Interviewer: The target is a glutaredoxin from unclassified Kyanoviridae, with this sequence: MKVFTVYSKNGCPYCTKVVSALQLAELQYVELKLDRDFDKNQFYADFGQGSTFPQVSVDGKTIGGCMETVKYLKENKLV

The starting nanobody is: EVQLVESGGGLVQPGGSLRLSCAASGFYFYPAFMSWVRQAPGKGLEWVSYILFDSEYANYADSVKGRFTISRDNSKNTLYLQMNSLRAEDTASYYCARNKPGTGEPAVWGQGTLVTVSS

Here is the predicted structure of the unmutated complex.
Amino acid sequence: MKVFTVYSKNGCPYCTKVVSALQLAELQYVELKLDRDFDKNQFYADFGQGSTFPQVSVDGKTIGGCMETVKYLKENKLV
Amino acid sequence: EVQLVESGGGLVQPGGSLRLSCAASGFYFYPAFMSWVRQAPGKGLEWVSYILFDSEYANYADSVKGRFTISRDNSKNTLYLQMNSLRAEDTASYYCARNKPGTGEPAVWGQGTLVTVSS
């Protein structure tokens, strides 16, 4: 079963949107929070300087942010 | 400073078992995408297994599925590989790795621990 990982932060509308999309699709996901599960240093080391929230991975490989995730769900008929 | 230190390798007979350990430090372990990779003598790197989070999200190469079990103890920042029913073709140096989420490729790994399966 695929598992989605959402690298998220508080006050992030696109983070909320992508999590809502995963919930509505009844897909398995884990939401990680900035300053709870990682810090900005680890985030930029992992995703590159200038990266924005959210970052979404499927089984450990990043697919992108909110819009890329919605596209992935449609292309794979998960919604 | 990120460190990964493997241990637990050795000489074992075919059909035997070994448990490898990897002590991790210098990064947030829980969200880390962790894996085991091996290199047989004269061969390239072969991924063995990966794990996300709390051991619920693990995957294995077909060559080891059913014989090897990856796990982690997040309270000890330690990754494990239980190897059962060992075969001669499992002989390799085994490396613990932290993979980048973006590429899925190892970004940091340790020195390795040698496993030799021989009569």

Designer: All structures here are computed, and each substitution's effect is inferred from a prediction rather than measured.

Interviewer: What happens with F27→T/P101→T? The binder's F27 grazes target Q42, while P101 in CDR3 rests against target D46 and F47 and hydrogen-bonds through its backbone to T62.

Designer: The mutant ranks lower, so the starting design remains the parent. It cannot be placed reliably on the target, and either substitution could be responsible.

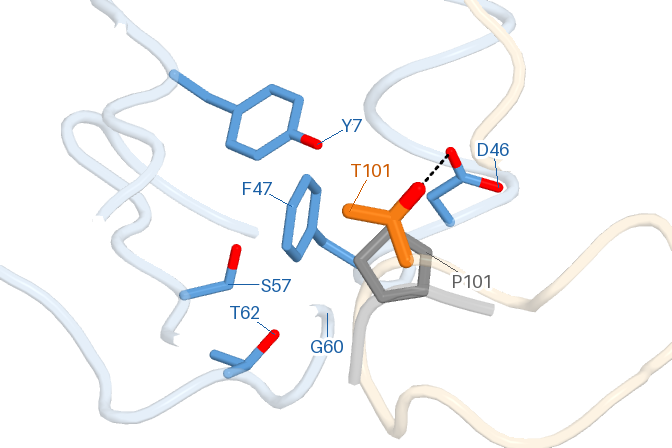
P101→T near target D46, F47 and T62, with the old side chain gray, the new one orange and target residues blue. Each close-up shows one of several predicted models, with close polar atoms joined by dashes; only those that persist from model to model count as bonds in the text.

Interviewer: And G102→L? That CDR3 glycine makes a backbone hydrogen bond to target T62.

Designer: It ranks far higher and becomes the parent. Leucine lies against target D46, F47 and T62, although the glycine's hydrogen bond is gone. Its nonpolar side chain probably covers a surface that glycine leaves bare.

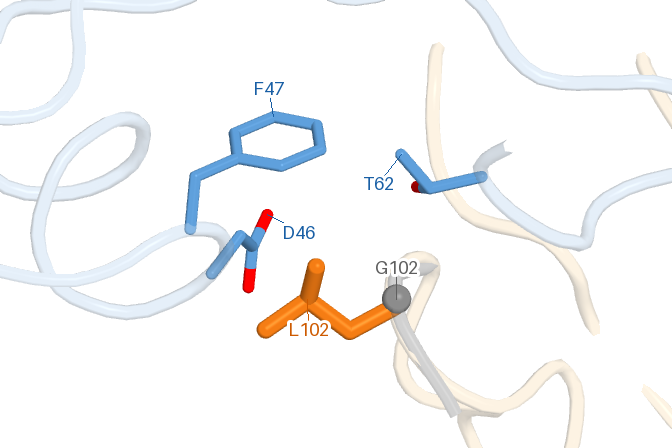
G102→L beside target D46, F47 and T62.

Interviewer: What about F33→I/F53→L? F33 in CDR1 contacts target G60, and F53 in CDR2 covers target T5 and V30.

Designer: The ranking is essentially unchanged, so the parent stays. I33 still meets target G60, and L53 keeps V30 but loses T5. Neither aromatic ring seems essential.

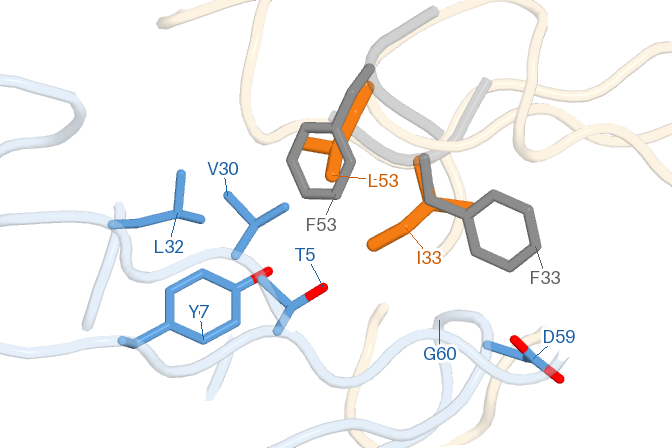
F33→I/F53→L with target T5, V30 and G60.

Interviewer: In Y28→T/T103→A, the CDR1 tyrosine lies across target D37, F38, D39 and Q42, with a backbone hydrogen bond to Q42. T103 in CDR3 only brushes target K61.

Designer: This ranks far lower and is dropped. No dependable arrangement of the complex emerges. Threonine may be too short to span the tyrosine's patch, though the alanine could also contribute.

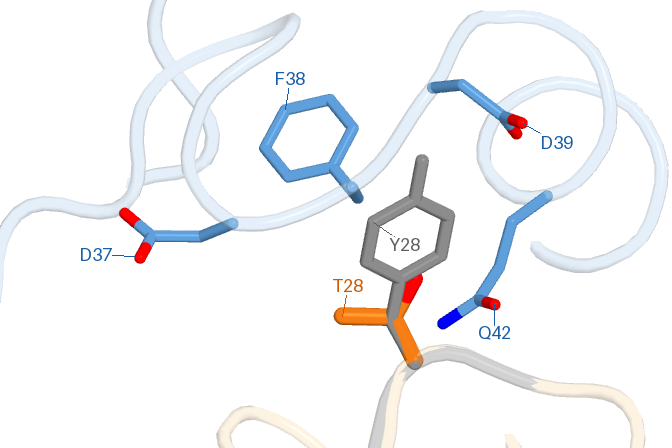
Y28→T overlaid on the parent's pose, by target D37, F38, D39 and Q42.

Interviewer: How does F27→Y/T103→S fare? The old residues make glancing contact with target Q42 and K61, respectively.

Designer: Far lower than the parent, which is kept. The nanobody's placement becomes uncertain. Both substitutions are conservative, and such faint contacts don't explain the result.

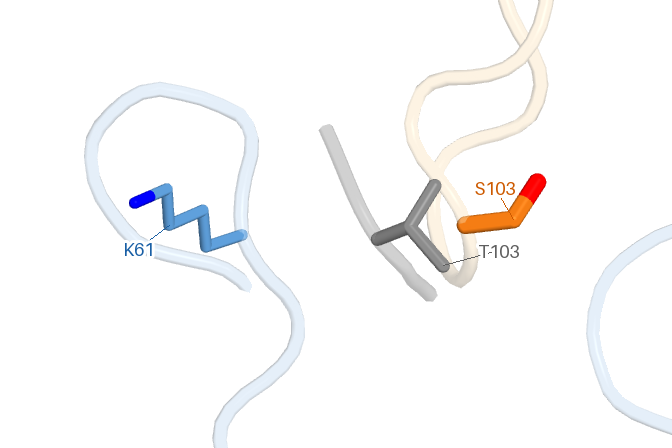
T103→S next to target K61.

Interviewer: Take F33→I/F53→H. Again, F33 meets target G60, and F53 meets target T5 and V30.

Designer: That pair ranks higher and is carried forward. I33 retains target G60, and H53 retains V30. Elsewhere, binder Y30 gains target D37, and binder L52 gains target V3. This mutant differs from F33→I/F53→L only at 53, so histidine is favored over leucine there. Perhaps its compact polar ring lets the neighboring loops settle closer.

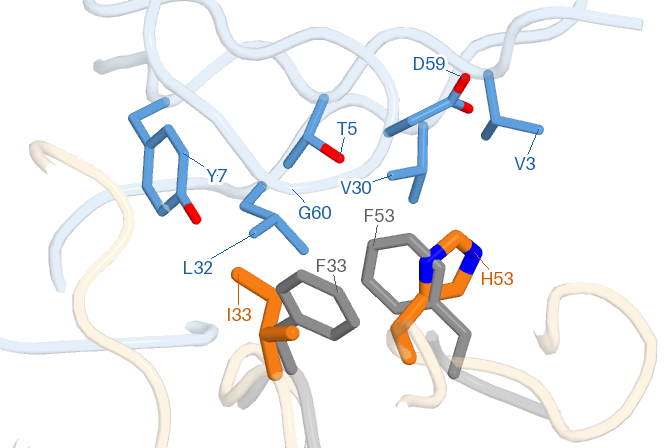
F33→I/F53→H with target V3, T5, V30 and G60.

Interviewer: What does P101→R do alone? The proline sits against target D46 and F47, its backbone bonded to T62.

Designer: It ranks far lower, and the parent keeps proline. The prediction finds no convincing fit. Even with acidic target D46 nearby, arginine is probably too long for a spot where the two backbones approach so closely.

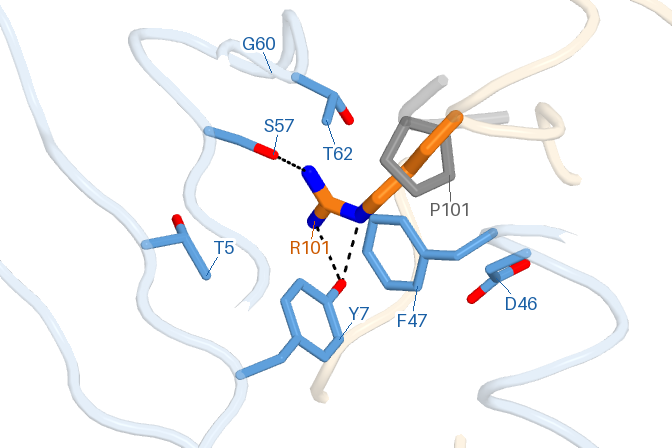
P101→R among target Y7, D46, F47 and T62.

Interviewer: And L102→G/G104→F? In this parent, L102 leans on target T62, while G104 skims target G60 and K61.

Designer: The mutant is set aside, ranking far lower, with no well-defined position on the target. Losing the leucine likely undoes its earlier benefit, and phenylalanine may also crowd the loop.

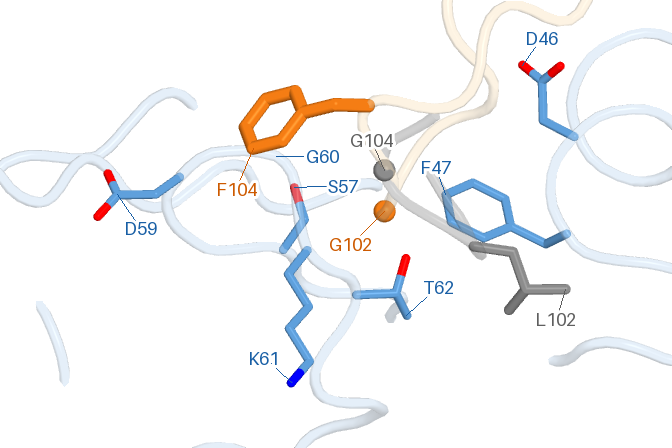
L102→G/G104→F near target D46, F47, G60, K61 and T62.

Interviewer: Consider Y28→D/L52→E. Y28 covers target D37 through D39 and Q42, and L52 in CDR2 contacts target V3 and D59.

Designer: It ranks far lower, leaving the parent in place. The modelled complex is unreliable, but both substitutions would bring negative charge toward target aspartates, so repulsion and lost nonpolar contact are plausible causes.

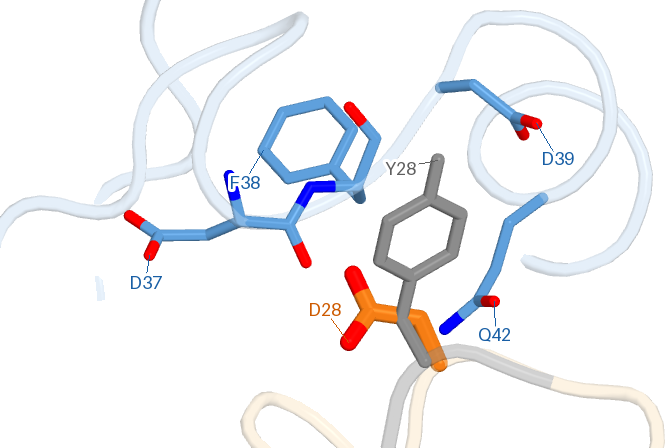
Y28→D superimposed on the parent's pose, with target D37, F38, D39 and Q42.

Interviewer: What of Y50→H/R98→K? Y50 in CDR2 just reaches target D59, and R98 in CDR3 forms a salt bridge with target D46.

Designer: It ranks about level with the parent and isn't adopted. Histidine keeps the light touch, and lysine keeps the salt bridge, suggesting that either positive side chain serves at 98.

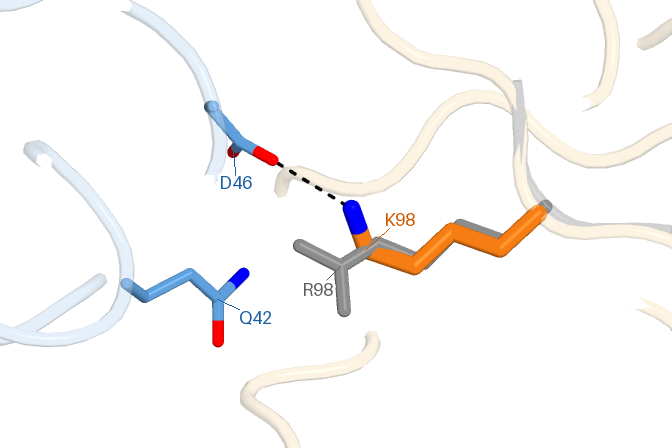
R98→K beside target Q42 and D46.

Interviewer: Now L52→N/T103→D. The leucine meets target V3 and D59, and the threonine grazes target K61.

Designer: This one ranks far lower and is discarded. Its docking is too uncertain to show any pairing of D103 with target K61. Asparagine may be too polar to replace leucine, or CDR3 may depend on its threonine for shape.

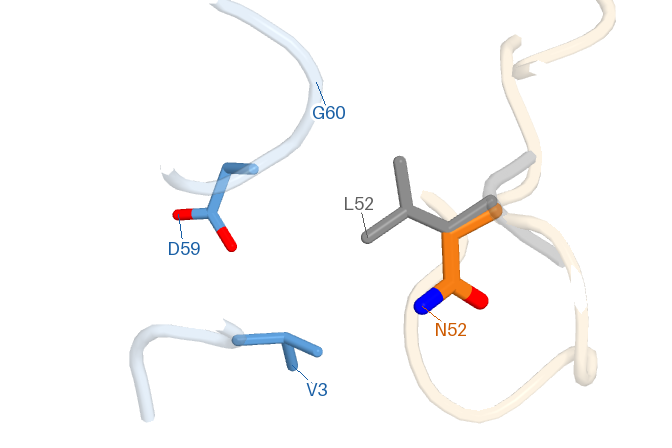
L52→N laid onto the parent's pose, near target V3, D59 and G60.

Interviewer: How about F27→Y/L102→E? F27 brushes target Q42, and L102 rests on target T62.

Designer: The parent stays, since this ranks far lower and has no trustworthy placement. Glutamate would put a negative charge near target D46, where a nonpolar residue does well. However, F27→Y also appears in an earlier low-ranking mutant and may share the blame.

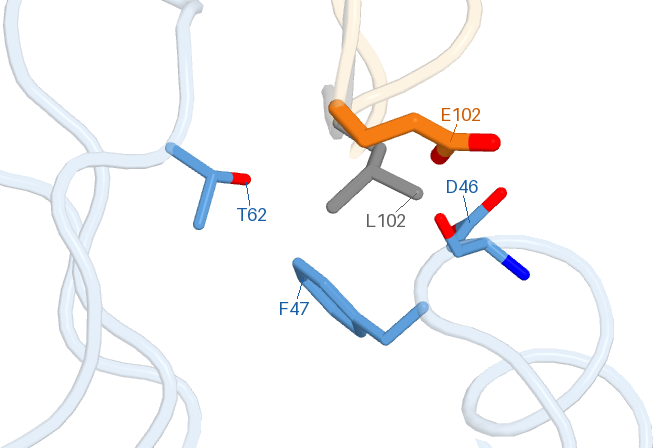
L102→E overlaid on the parent's pose, by target D46, F47 and T62.

Interviewer: What comes of S55→N/K100→R? S55 in CDR2 has no consistent partner, and K100 in CDR3 lightly touches target A45, D46 and G60.

Designer: It ranks higher, and both substitutions enter the parent. R100 hydrogen-bonds to the backbone of target A45 and lies against D46, while N55 still lacks a stable contact. Arginine's broad, hydrogen-donating tip plausibly suits this helical stretch, though its effect isn't isolated.

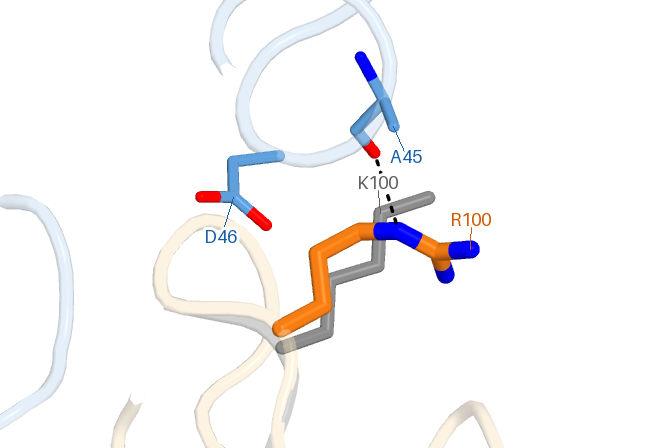
K100→R with target A45 and D46.

Interviewer: And Y30→W/P31→H in CDR1? Both old residues contact target L32, and the tyrosine also reaches target D37.

Designer: The pair ranks far lower and isn't kept. The nanobody no longer has a clear predicted orientation. Larger rings may overcrowd target L32, or the loop may need proline's rigidity.

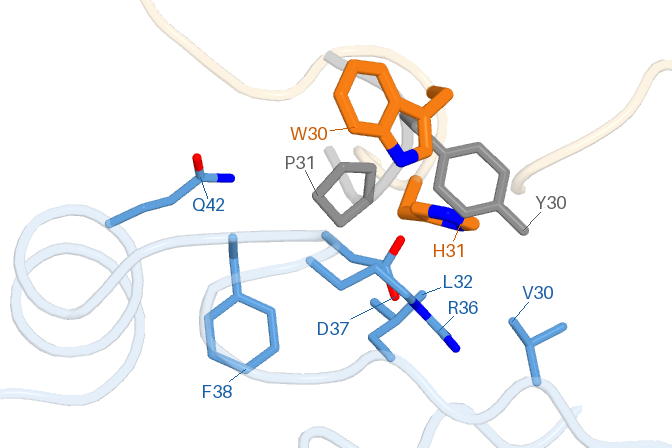
Y30→W/P31→H near target V30, L32, R36 and D37.

Interviewer: Where does Y28→H/L52→E land? Y28 spans target D37 through D39 and Q42, while L52 meets target V3 and D59.

Designer: Far lower, so the parent is unchanged. There is no reliable interface to inspect. Both mutants containing L52→E fare poorly, consistent with repulsion from target D59, but both also remove binder Y28, so the causes remain entangled.

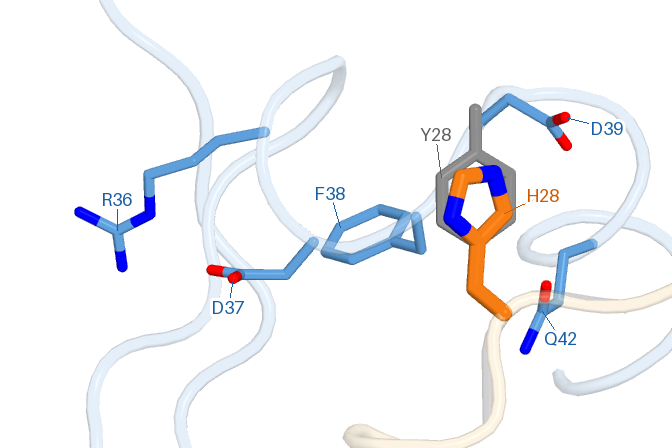
Y28→H beside target D37, F38, D39 and Q42.

Interviewer: What about Y30→L/P101→Y? Y30 contacts target L32 and D37. P101 contacts target D46 and F47 and bonds through its backbone to T62.

Designer: It ranks far lower and is left behind. Y101 touches and hydrogen-bonds to target Y7 and still reaches D46, F47 and T62, but loses the backbone-to-backbone bond with T62. L30 keeps only target D37. Binder P31, L52 and R100 also lose their links to target L32, V3 and A45, respectively. The bulky tyrosine may pry the interface apart, though shrinking residue 30 could matter too. New local contacts can come with losses elsewhere.

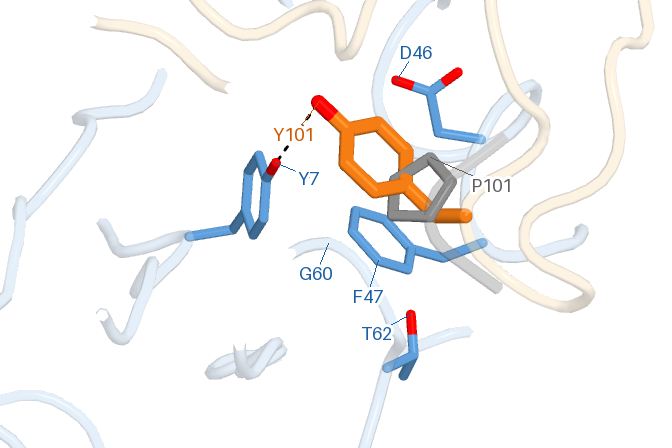
P101→Y among target Y7, D46, F47 and T62.

Interviewer: And N99→L/P101→A? N99 in CDR3 has no regular target contact, and P101 again meets target D46, F47 and T62.

Designer: This mutant ranks higher and becomes the parent. A101 stays against target D46 and F47, with its backbone hydrogen-bonded to D46 and T62. L99 grazes target D46, and binder L102 gains a backbone-to-backbone bond with it. Binder R98 loses its salt bridge, and L52 loses target V3. Alanine is small and, unlike proline, has a backbone NH to donate, which may let the loop reseat around D46. L99 could help as well.

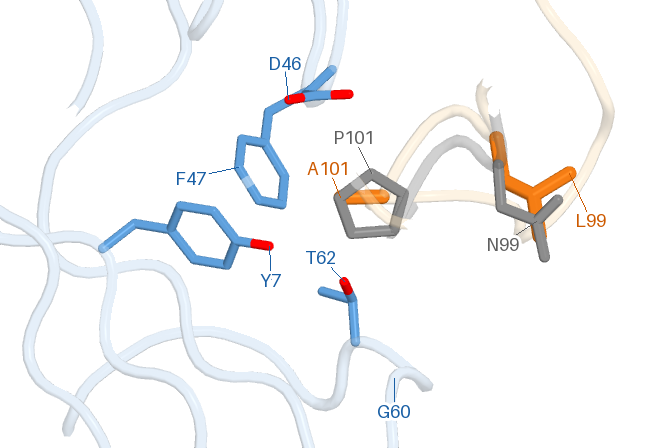
N99→L/P101→A near target D46, F47 and T62.

Interviewer: Which design is best overall?

Designer: The one carrying F33→I/F53→H/S55→N/N99→L/K100→R/P101→A/G102→L. It ranks far higher than the start, and its interface is predicted with confidence. Its sequence is: EVQLVESGGGLVQPGGSLRLSCAASGFYFYPAIMSWVRQAPGKGLEWVSYILHDNEYANYADSVKGRFTISRDNSKNTLYLQMNSLRAEDTASYYCARLRALTGEPAVWGQGTLVTVSS

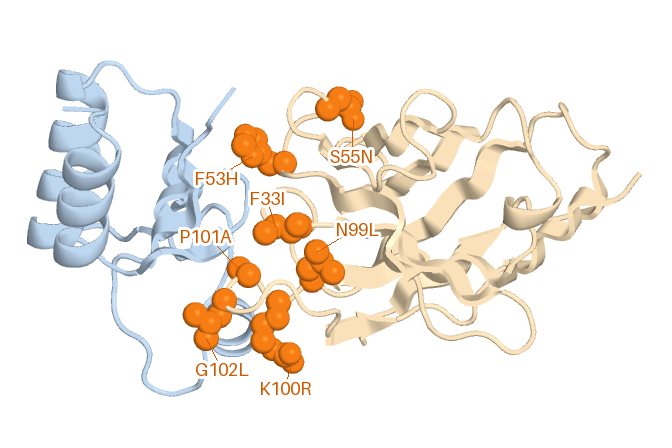
The whole final complex, with the target pale blue, the binder pale orange and side chains that differ from the start as orange spheres.

Interviewer: What does this target want from a binder?

Designer: The predictions favor a CDR3 that fits closely against target A45, D46, F47 and T62. Leucine at binder position 102 has the clearest support, because it brings a large gain alone. Position 101 suits a compact residue, alanine or proline, that allows backbone hydrogen bonding, and arginine at 100 reaches the target's backbone. The salt bridge from 98 appears dispensable in the final loop.

In CDR1, the favored designs keep Y28 across target D37 through D39 and Q42, Y30 and P31 on target L32, and a nonpolar residue at 33 on target G60. In CDR2, the best design has L52 against target D59 and G60, H53 on target V30, Y57 on target V3, and Y50 hydrogen-bonded to the backbone of target D59.

The predictions argue against long or bulky residues at binder position 101, larger rings at 30 and 31, and acidic residues at 28, 52 or 102, near the target's aspartates. Every mutant altering binder F27 or T103 also ranks lower, despite their faint contacts. Most of these warnings come from paired substitutions, so they apply more firmly to the combinations than to any single residue.